User: The target is a halobacterial output domain-containing protein from an unclassified Haladaptatus, possibly just one domain of it.

Target sequence: MHTTNSPHETTNGSRSGERISQRVVLAVANRADVQVNELPPLYDFLDPDALNAVVRSNDADLELSFSFAGYRVTVESDGTVQVRQEA

Starting nanobody: QVQLQESGGGLVQAGGSLRLSCAASGGLIIDYNMGWFRQAPGKEREFVAASRARRDILYYADSVRGRFTISRDNAKNTVYLEMNSLKPEDTAVYYCAASTSKSFRPARESNYDFWGQGTQVTVSS

Co-folded model of the target and the binder:
């Protein structure tokens, strides 16, 4: 038995960008009601430097916003991920 | 060699809206990371919002999240800052800036190579 992670949990944004990028993909897959392998590659829309500029920022608390798979995704400095349908 | 000119500032009541424009010449905005900063009287200049070159990747300071929107019009070579739900605390001179940095840190002023002259926004209670 293995459980699928839910994107509803809040996590500390000091964790690695790999974990945040995985949470983004899972959050969008869940919202779109598809499997992760049915989504386009995240790195066609985002790169690790963009995530690092937000979650590993020493300068300011920031929000990152980008479009992925038809959804508006936001990532805050504390690692919070939100997914909204493009208006 | 890009040159930036802000416009659209003015006086607005709290809760109101305003759109700032940043017209670029001598270079194409698609080639630059573009940012907005602001400086209130007696305070240091602070980051507001930024847009990455060539990608739909945007950054916002926490203080403007959900209220301000940065966007681009490549055909007009212009960057915008749409400001909604304005507060007296948003009163400042707003500056447009452009960056050629490949390792872009949007909130660092030293990452920006070209700056506009600024436009005043005043939000009255």
């Amino acid at each position: 038995m293995h459980t699928t992670n839910s994107p509803h949990e809040t996590t500390n944004g000091s964790r690695s960008g790999e974990r945040i990028s995985q949470r983004v993909v899972l959050a969008v897959a869940n919202r779109a009601d598809v499997q992760v392998n049915e989504l386009p590659p995240l790195y066609d829309f985002l790169d690790p430097d963009a995530l690092n500029a937000v979650v590993r920022s020493n300068d300011a608390d920031l929000e990152l916003s980008f479009s992925f798979a038809g959804y508006r995704v936001t990532v805050e400095s504390d690692g919070t991920v939100q997914v909204r349908q493009e208006a | 060699q890009v040159q930036l000119q802000e416009s659209g500032g003015g006086l607005v009541q709290a809760g109101g809206s305003l759109r700032l424009s940043c017209a670029a010449s001598g270079g194409l905005i698609i080639d630059y990371n573009m940012g907005w900063f602001r400086q209130a009287p007696g305070k240091e200049r602070e980051f507001v919002a930024a847009s990455r070159a060539r990608r739909d990747i945007l950054y916002y300071a926490d203080s403007v999240r959900g209220r301000f929107t940065i966007s681009r019009d490549n055909a007009k070579n212009t960057v915008y800052l749409e400001m909604n739900s304005l507060k007296p605390e948003d009163t400042a001179v707003y500056y447009c800036a452009a960056s050629t940095s490949k390792s872009f840190r949007p909130a660092r002023e030293s990452n920006y190579d070209f700056w506009g002259q600024g436009t005043q926004v005043t939000v009255s209670s």

Where is the site?

Reply: It spans the target's helical and loop residues from Tyr43 to Val54, an acidic loop with Asp59 and Asp61, and the strand from Leu62 to Ser67, near Arg72. Nanobody numbering is sequential along the chain. All structures and outcomes here come from a prediction model, and real binding may differ.

User: In the nanobody's CDR2, Leu58 pairs backbones with target Ser65, and Tyr59 rests against Ala50, Ala53, Val54 and Leu64. In CDR3, Ser103 grazes Asp49. Do L58Q, Y59T and S103H leave binding intact?

Reply: No, predicted binding weakens. Gln58 and His103 add hydrogen bonds to target Arg72 and Asp49, but Thr59 reaches only Leu62. Losing the ring's nonpolar contacts may outweigh the gains.

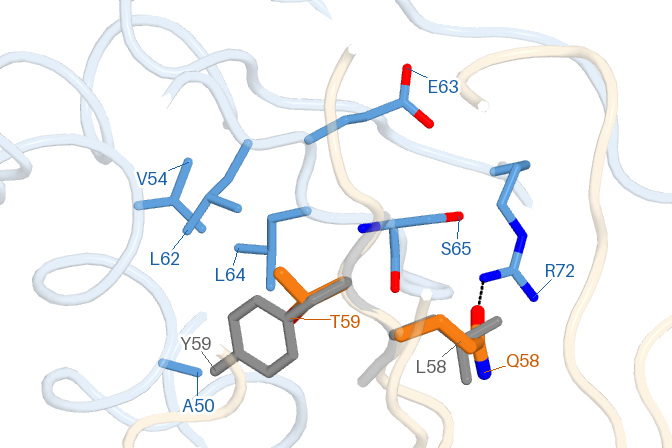
Y59T and L58Q near target Val54, Leu64 and Arg72, with old side chains gray, new ones orange and target residues blue. The close-ups each come from a single predicted structure, whose polar contacts are dashed; the text follows the consensus of the predictions, so the two can differ.

User: Can I order Y59D, at that same tyrosine, without worrying about losing binding?

Reply: No, binding likely drops sharply. The model finds no convincing complex, probably because a charge is costly to bury against nonpolar side chains.

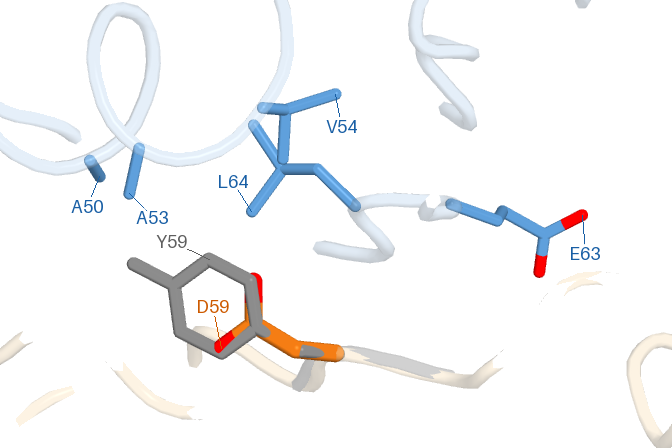
Y59D laid onto the earlier design's pose, near target Ala50, Val54 and Leu64.

User: Classify the effect of L58T, Y59I and R105L on binding. CDR3's Arg105 only brushes target Ala53 and Arg56.

Reply: About unchanged in the prediction, so the starting design stays. Thr58 keeps the backbone pairing, and Ile59 meets target Val54, Leu62 and Leu64, plausibly standing in for the ring.

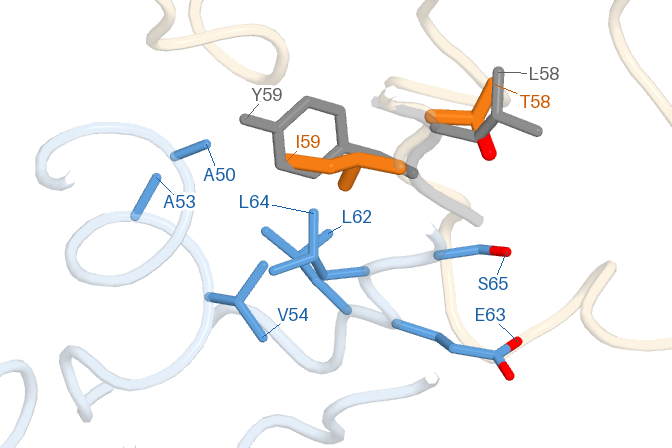
Y59I and L58T near target Val54, Leu62, Leu64 and Ser65.

User: CDR2's Arg52 and Asp56 form salt bridges with target Asp47 and Arg72. Would R52A, D56Y and L58N be worth keeping?

Reply: No, predicted binding falls steeply, with no reliable placement. Removing those charge pairs could be responsible, but no change is isolated.

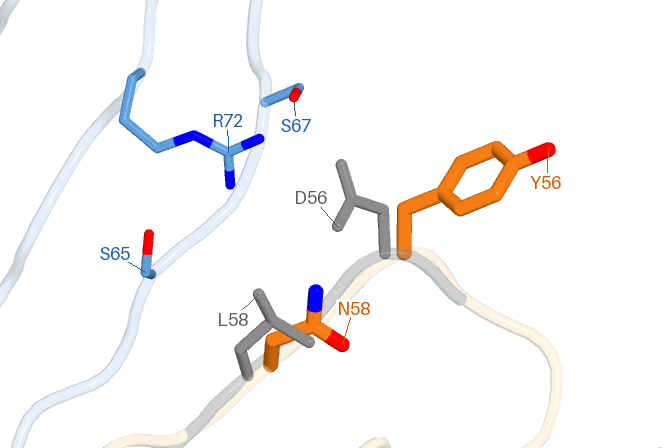
D56Y and L58N near target Ser65, Ser67 and Arg72.

User: Does R108L leave binding intact? This CDR3 arginine forms a salt bridge with target Asp59.

Reply: No, it is expected to impair binding. Leu108 still touches Asp59 but cannot balance its charge, which seems to matter in this design.

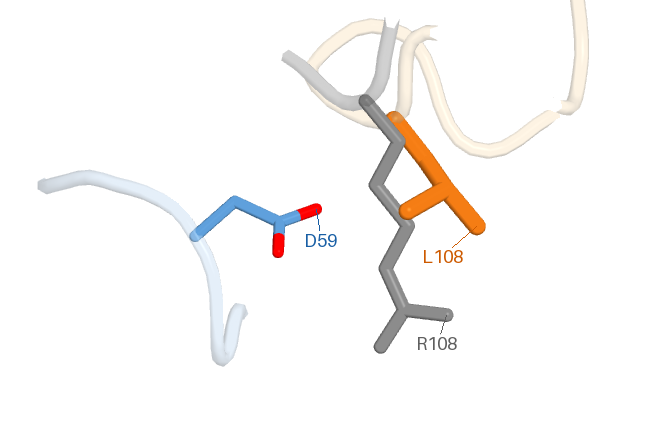
R108L beside target Asp59.

User: Can I safely order L58F, R105K and P106T? Leu58 pairs with target Ser65, while Arg105 and Pro106 skim Ala53.

Reply: No, expect a large loss. The variant has no trustworthy modelled pose, and the old contacts don't reveal why.

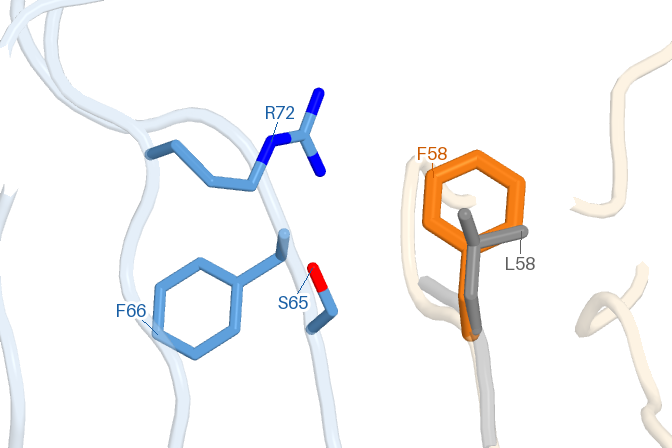
L58F near target Ser65, Phe66 and Arg72.

User: Classify L28T, R52Q and I57V. CDR1's Leu28 makes no lasting contact, Arg52 pairs with target Asp47, and CDR2's Ile57 lies against Leu46 and Ala50.

Reply: Predicted binding increases, making this the best design so far. Thr28 and Gln52 have no stable partners, Val57 keeps Leu46, and Asp56 gains a hydrogen bond to target Ser67. CDR2 may sit better against the strand, though credit can't be assigned.

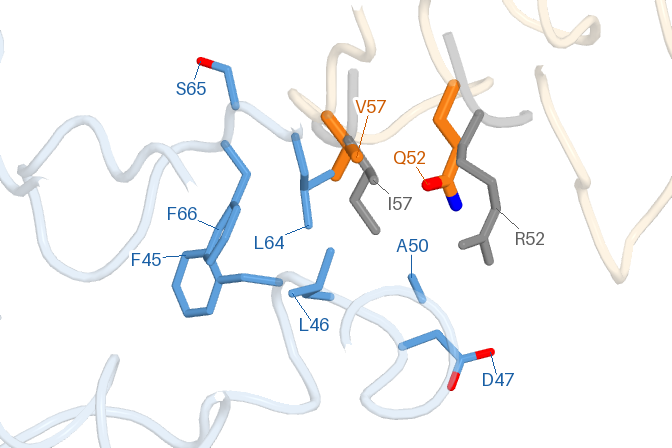
I57V and R52Q near target Leu46, Asp47 and Ala50.

User: On that design, would L58Q with R108L be worth adopting? The old residues still hold target Ser65 and Asp59.

Reply: Yes, modelled binding improves, and both carry forward. Gln58 keeps the backbone pairing and hydrogen-bonds to target Arg72, while Leu108 hardly reaches Asp59. Since R108L alone hurt earlier, glutamine is the likelier contributor, but the background differs too.

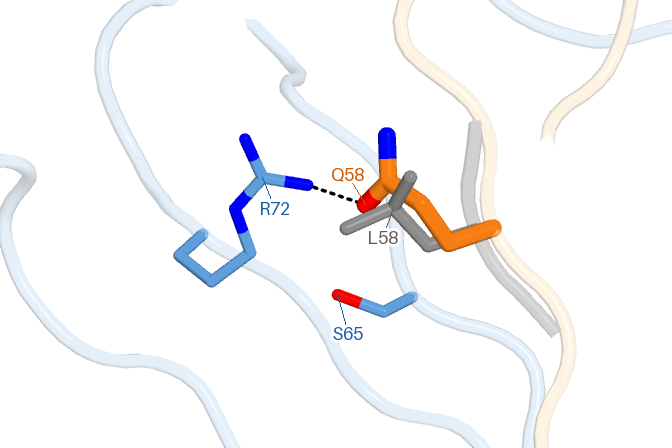
L58Q beside target Ser65 and Arg72.

User: Asp56 pairs backbones with target Ser67 and bridges to Arg72, and Val57 touches Leu46. Do D56V and V57A leave binding intact?

Reply: No, the predicted loss is large. Both new residues only graze the target, and neighboring Arg55 loses its hold on target Asp44, Phe45 and Leu46. This stretch of CDR2 appears to loosen.

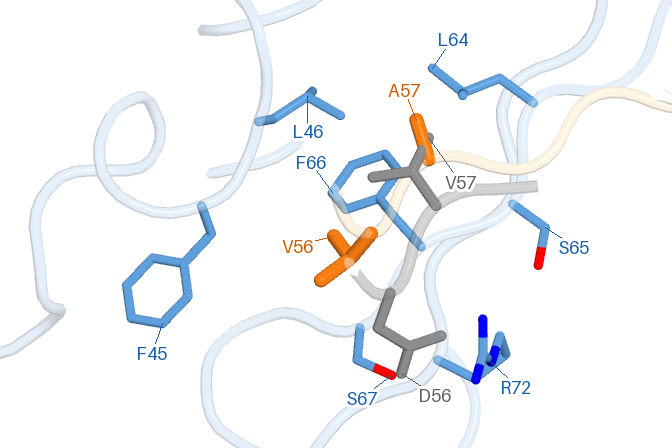
D56V and V57A near target Leu46, Ser67 and Arg72.

User: Can I order F104L without losing binding? CDR3's Phe104 has no consistent target contact.

Reply: Yes, predicted binding improves, and this becomes the best design so far. Leu104 settles against target Asp49 and Ala50, perhaps fitting the helix more easily than a rigid ring. Val57 now meets Leu64 and Phe66.

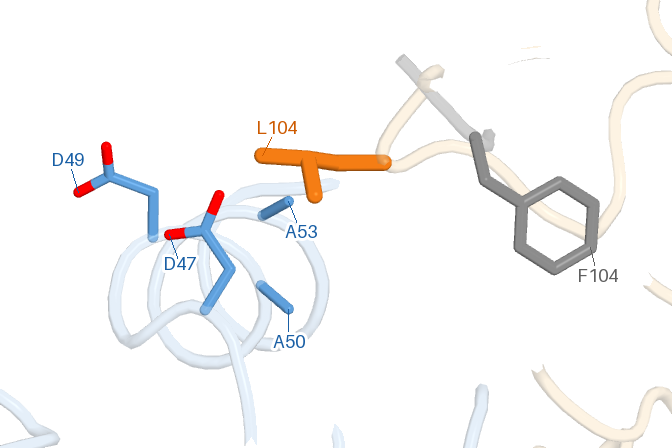
F104L near target Asp47, Asp49, Ala50 and Ala53.

User: Classify R55Y. Arg55 now hydrogen-bonds to the backbone of target Tyr43 and lies along Phe45 and Leu46.

Reply: Decreased, by prediction. Tyr55 keeps the packing but loses that hydrogen bond, and Asp56 loses its pairing with Ser67. A long, positive hydrogen-bond donor probably suits this acidic stretch better.

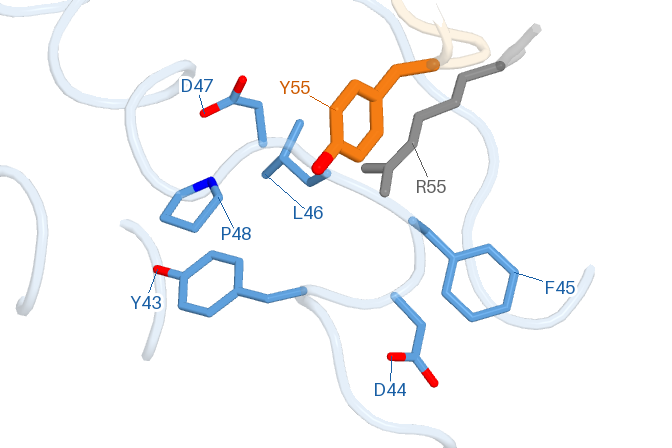
R55Y near target Tyr43, Phe45, Leu46 and Asp47.

User: Would D56L be worth keeping? Asp56 contacts target Ser67 and Arg72, and sits near the like-charged Glu86.

Reply: No, computed binding declines. Leu56 keeps the Ser67 pairing but loses the Arg72 salt bridge, which apparently outweighs any relief from repulsion.

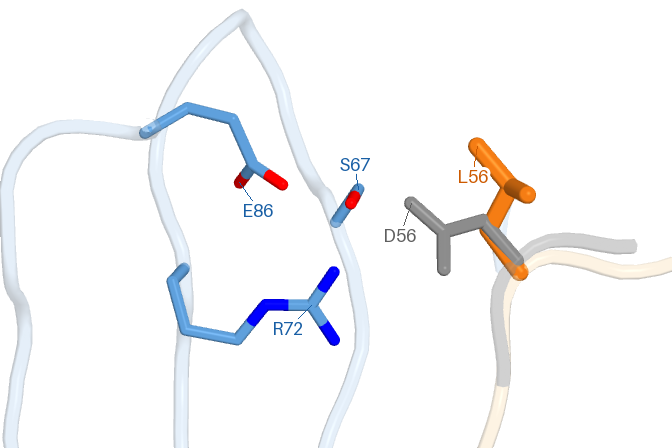
D56L near target Ser67, Arg72 and Glu86.

User: Do R55S and Y59W leave binding intact? Arg55 holds target Tyr43, Phe45 and Leu46, while Tyr59 covers Val54 and Leu64.

Reply: No, they greatly weaken predicted binding. Ser55 has no lasting contact, Trp59 keeps only Leu64, and Gln58 loses Arg72. Serine may be too short and tryptophan too bulky.

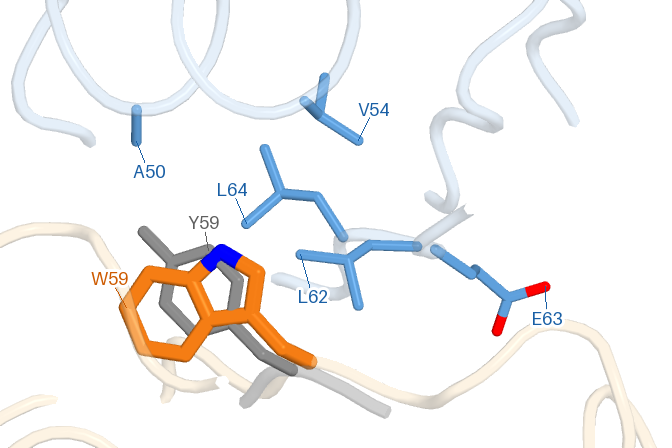
Y59W near target Val54, Leu62 and Leu64.

User: Can I order R55I, Y59T and P106E without worry? They replace the same arginine and tyrosine, plus a proline skimming target Leu62.

Reply: No, binding likely drops a long way, as no credible complex emerges. Altering both CDR2 anchors while adding negative charge near an acidic surface could explain it.

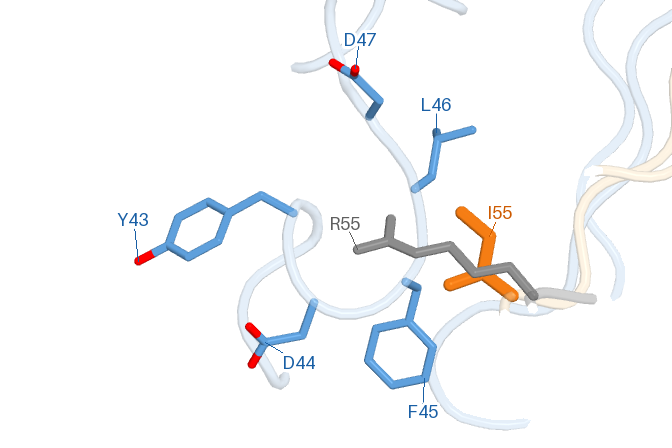
R55I near target Tyr43, Phe45 and Leu46.

User: Classify L104K, R105K and A107M. Leu104 touches target Asp49 and Ala50, Arg105 now bridges to Asp59, and Ala107 brushes Leu62.

Reply: A decrease is predicted. Lys104 lies against Asp47 and Asp49, and Met107 reaches Leu62, but Lys105 makes no stable contact. Losing Ala50 and the salt bridge may both count.

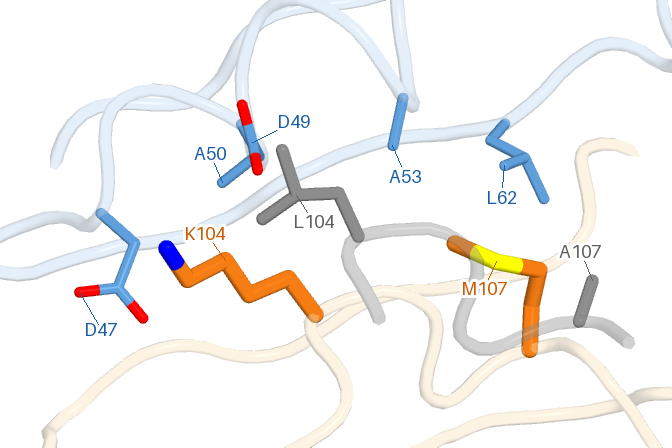
L104K and A107M near target Asp47, Asp49 and Leu62.

User: Would Y59V alone be worth adopting, where the tyrosine covers target Val54 and Leu64?

Reply: No, expected binding declines. Val59 touches Leu62 instead, suggesting that nonpolar character needs enough reach to fill this patch.

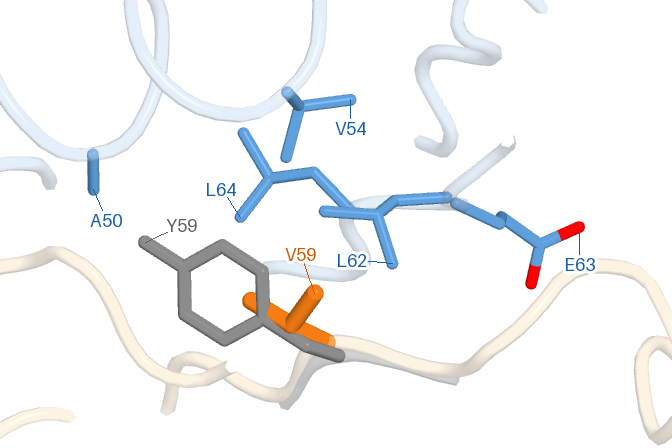
Y59V near target Val54, Leu62 and Leu64.

User: Do Q58H, Y59M and L104R leave binding intact? The old residues contact target Ser65 and Arg72, Val54 and Leu64, and Asp49 and Ala50, respectively.

Reply: No, predicted binding is much weaker. His58 loses Arg72, Met59 trades Leu64 for Leu62, and Arg104 swaps helix packing for a salt bridge with Asp47, which seemingly cannot compensate.

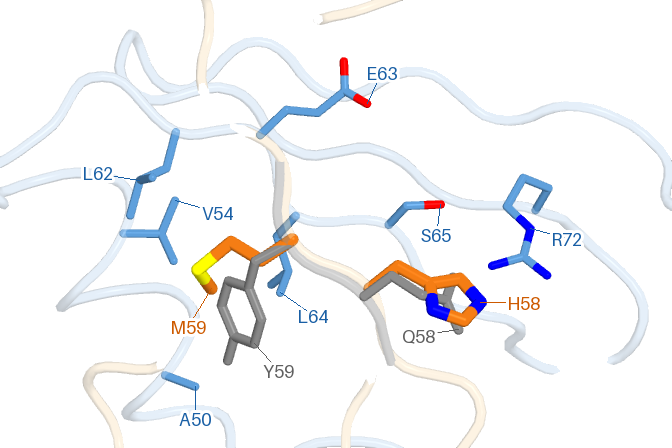
Y59M and Q58H near target Val54, Leu64, Ser65 and Arg72.

User: Can I order D56F without losing binding? It replaces the aspartate that meets target Ser67 and Arg72.

Reply: No, a large drop is predicted. Phe56 retains only the backbone pairing with Ser67. Like leucine, it forfeits the salt bridge, and its ring may fit this polar spot even less well.

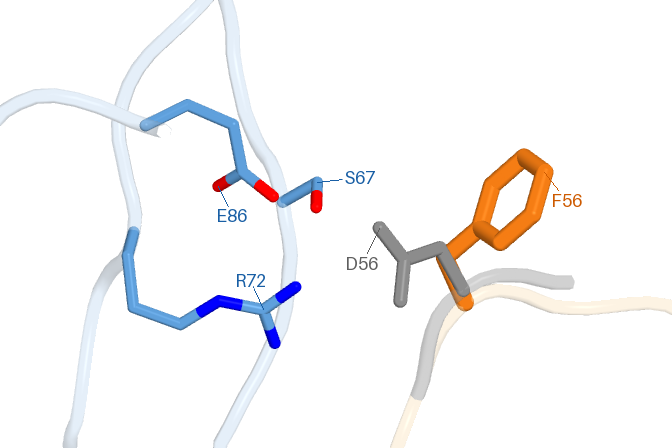
D56F near target Ser67, Arg72 and Glu86.

User: Which design is best overall?

Reply: The one carrying L28T, R52Q, I57V, L58Q, F104L and R108L. It has a confidently modelled interface and is predicted to bind far better than the starting nanobody.

Final sequence: QVQLQESGGGLVQAGGSLRLSCAASGGTIIDYNMGWFRQAPGKEREFVAASQARRDVQYYADSVRGRFTISRDNAKNTVYLEMNSLKPEDTAVYYCAASTSKSLRPALESNYDFWGQGTQVTVSS

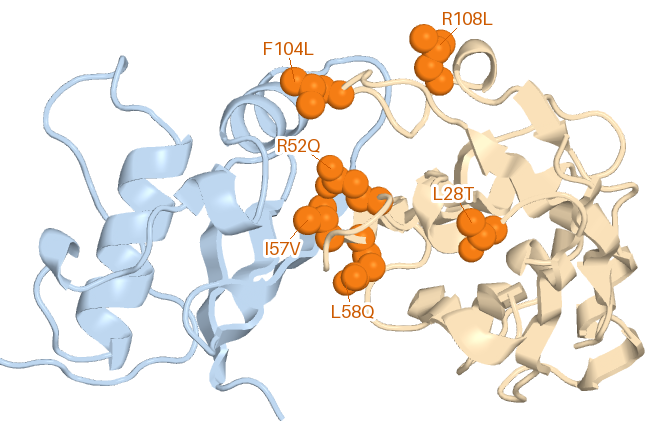
The whole final complex, with the target pale blue, the nanobody pale orange and side chains differing from the start as orange spheres.

User: What does this target want from a binder?

Reply: The predictions favor pairing along its exposed strand, with nanobody positions 56, 58 and 60 bonding to the backbones of target Ser67, Ser65 and Glu63. Framework residues Phe47, Asp62 and Arg65 also contact this region, though their importance is untested.

For side chains, they favor Asp56 and probably Gln58 facing target Arg72, and Arg55 reaching the Tyr43 backbone. Nonpolar contact comes from Val57 against target Leu64 and Phe66, Tyr59 over Val54 and Leu64, and Leu104 against the helix at Ala50. Isoleucine may be tolerated at 59. An arginine near target Asp59 also looks useful, supplied here by Arg105.

They disfavor acidic or short side chains at 59, hydrophobic replacements at 56, and giving up Arg55.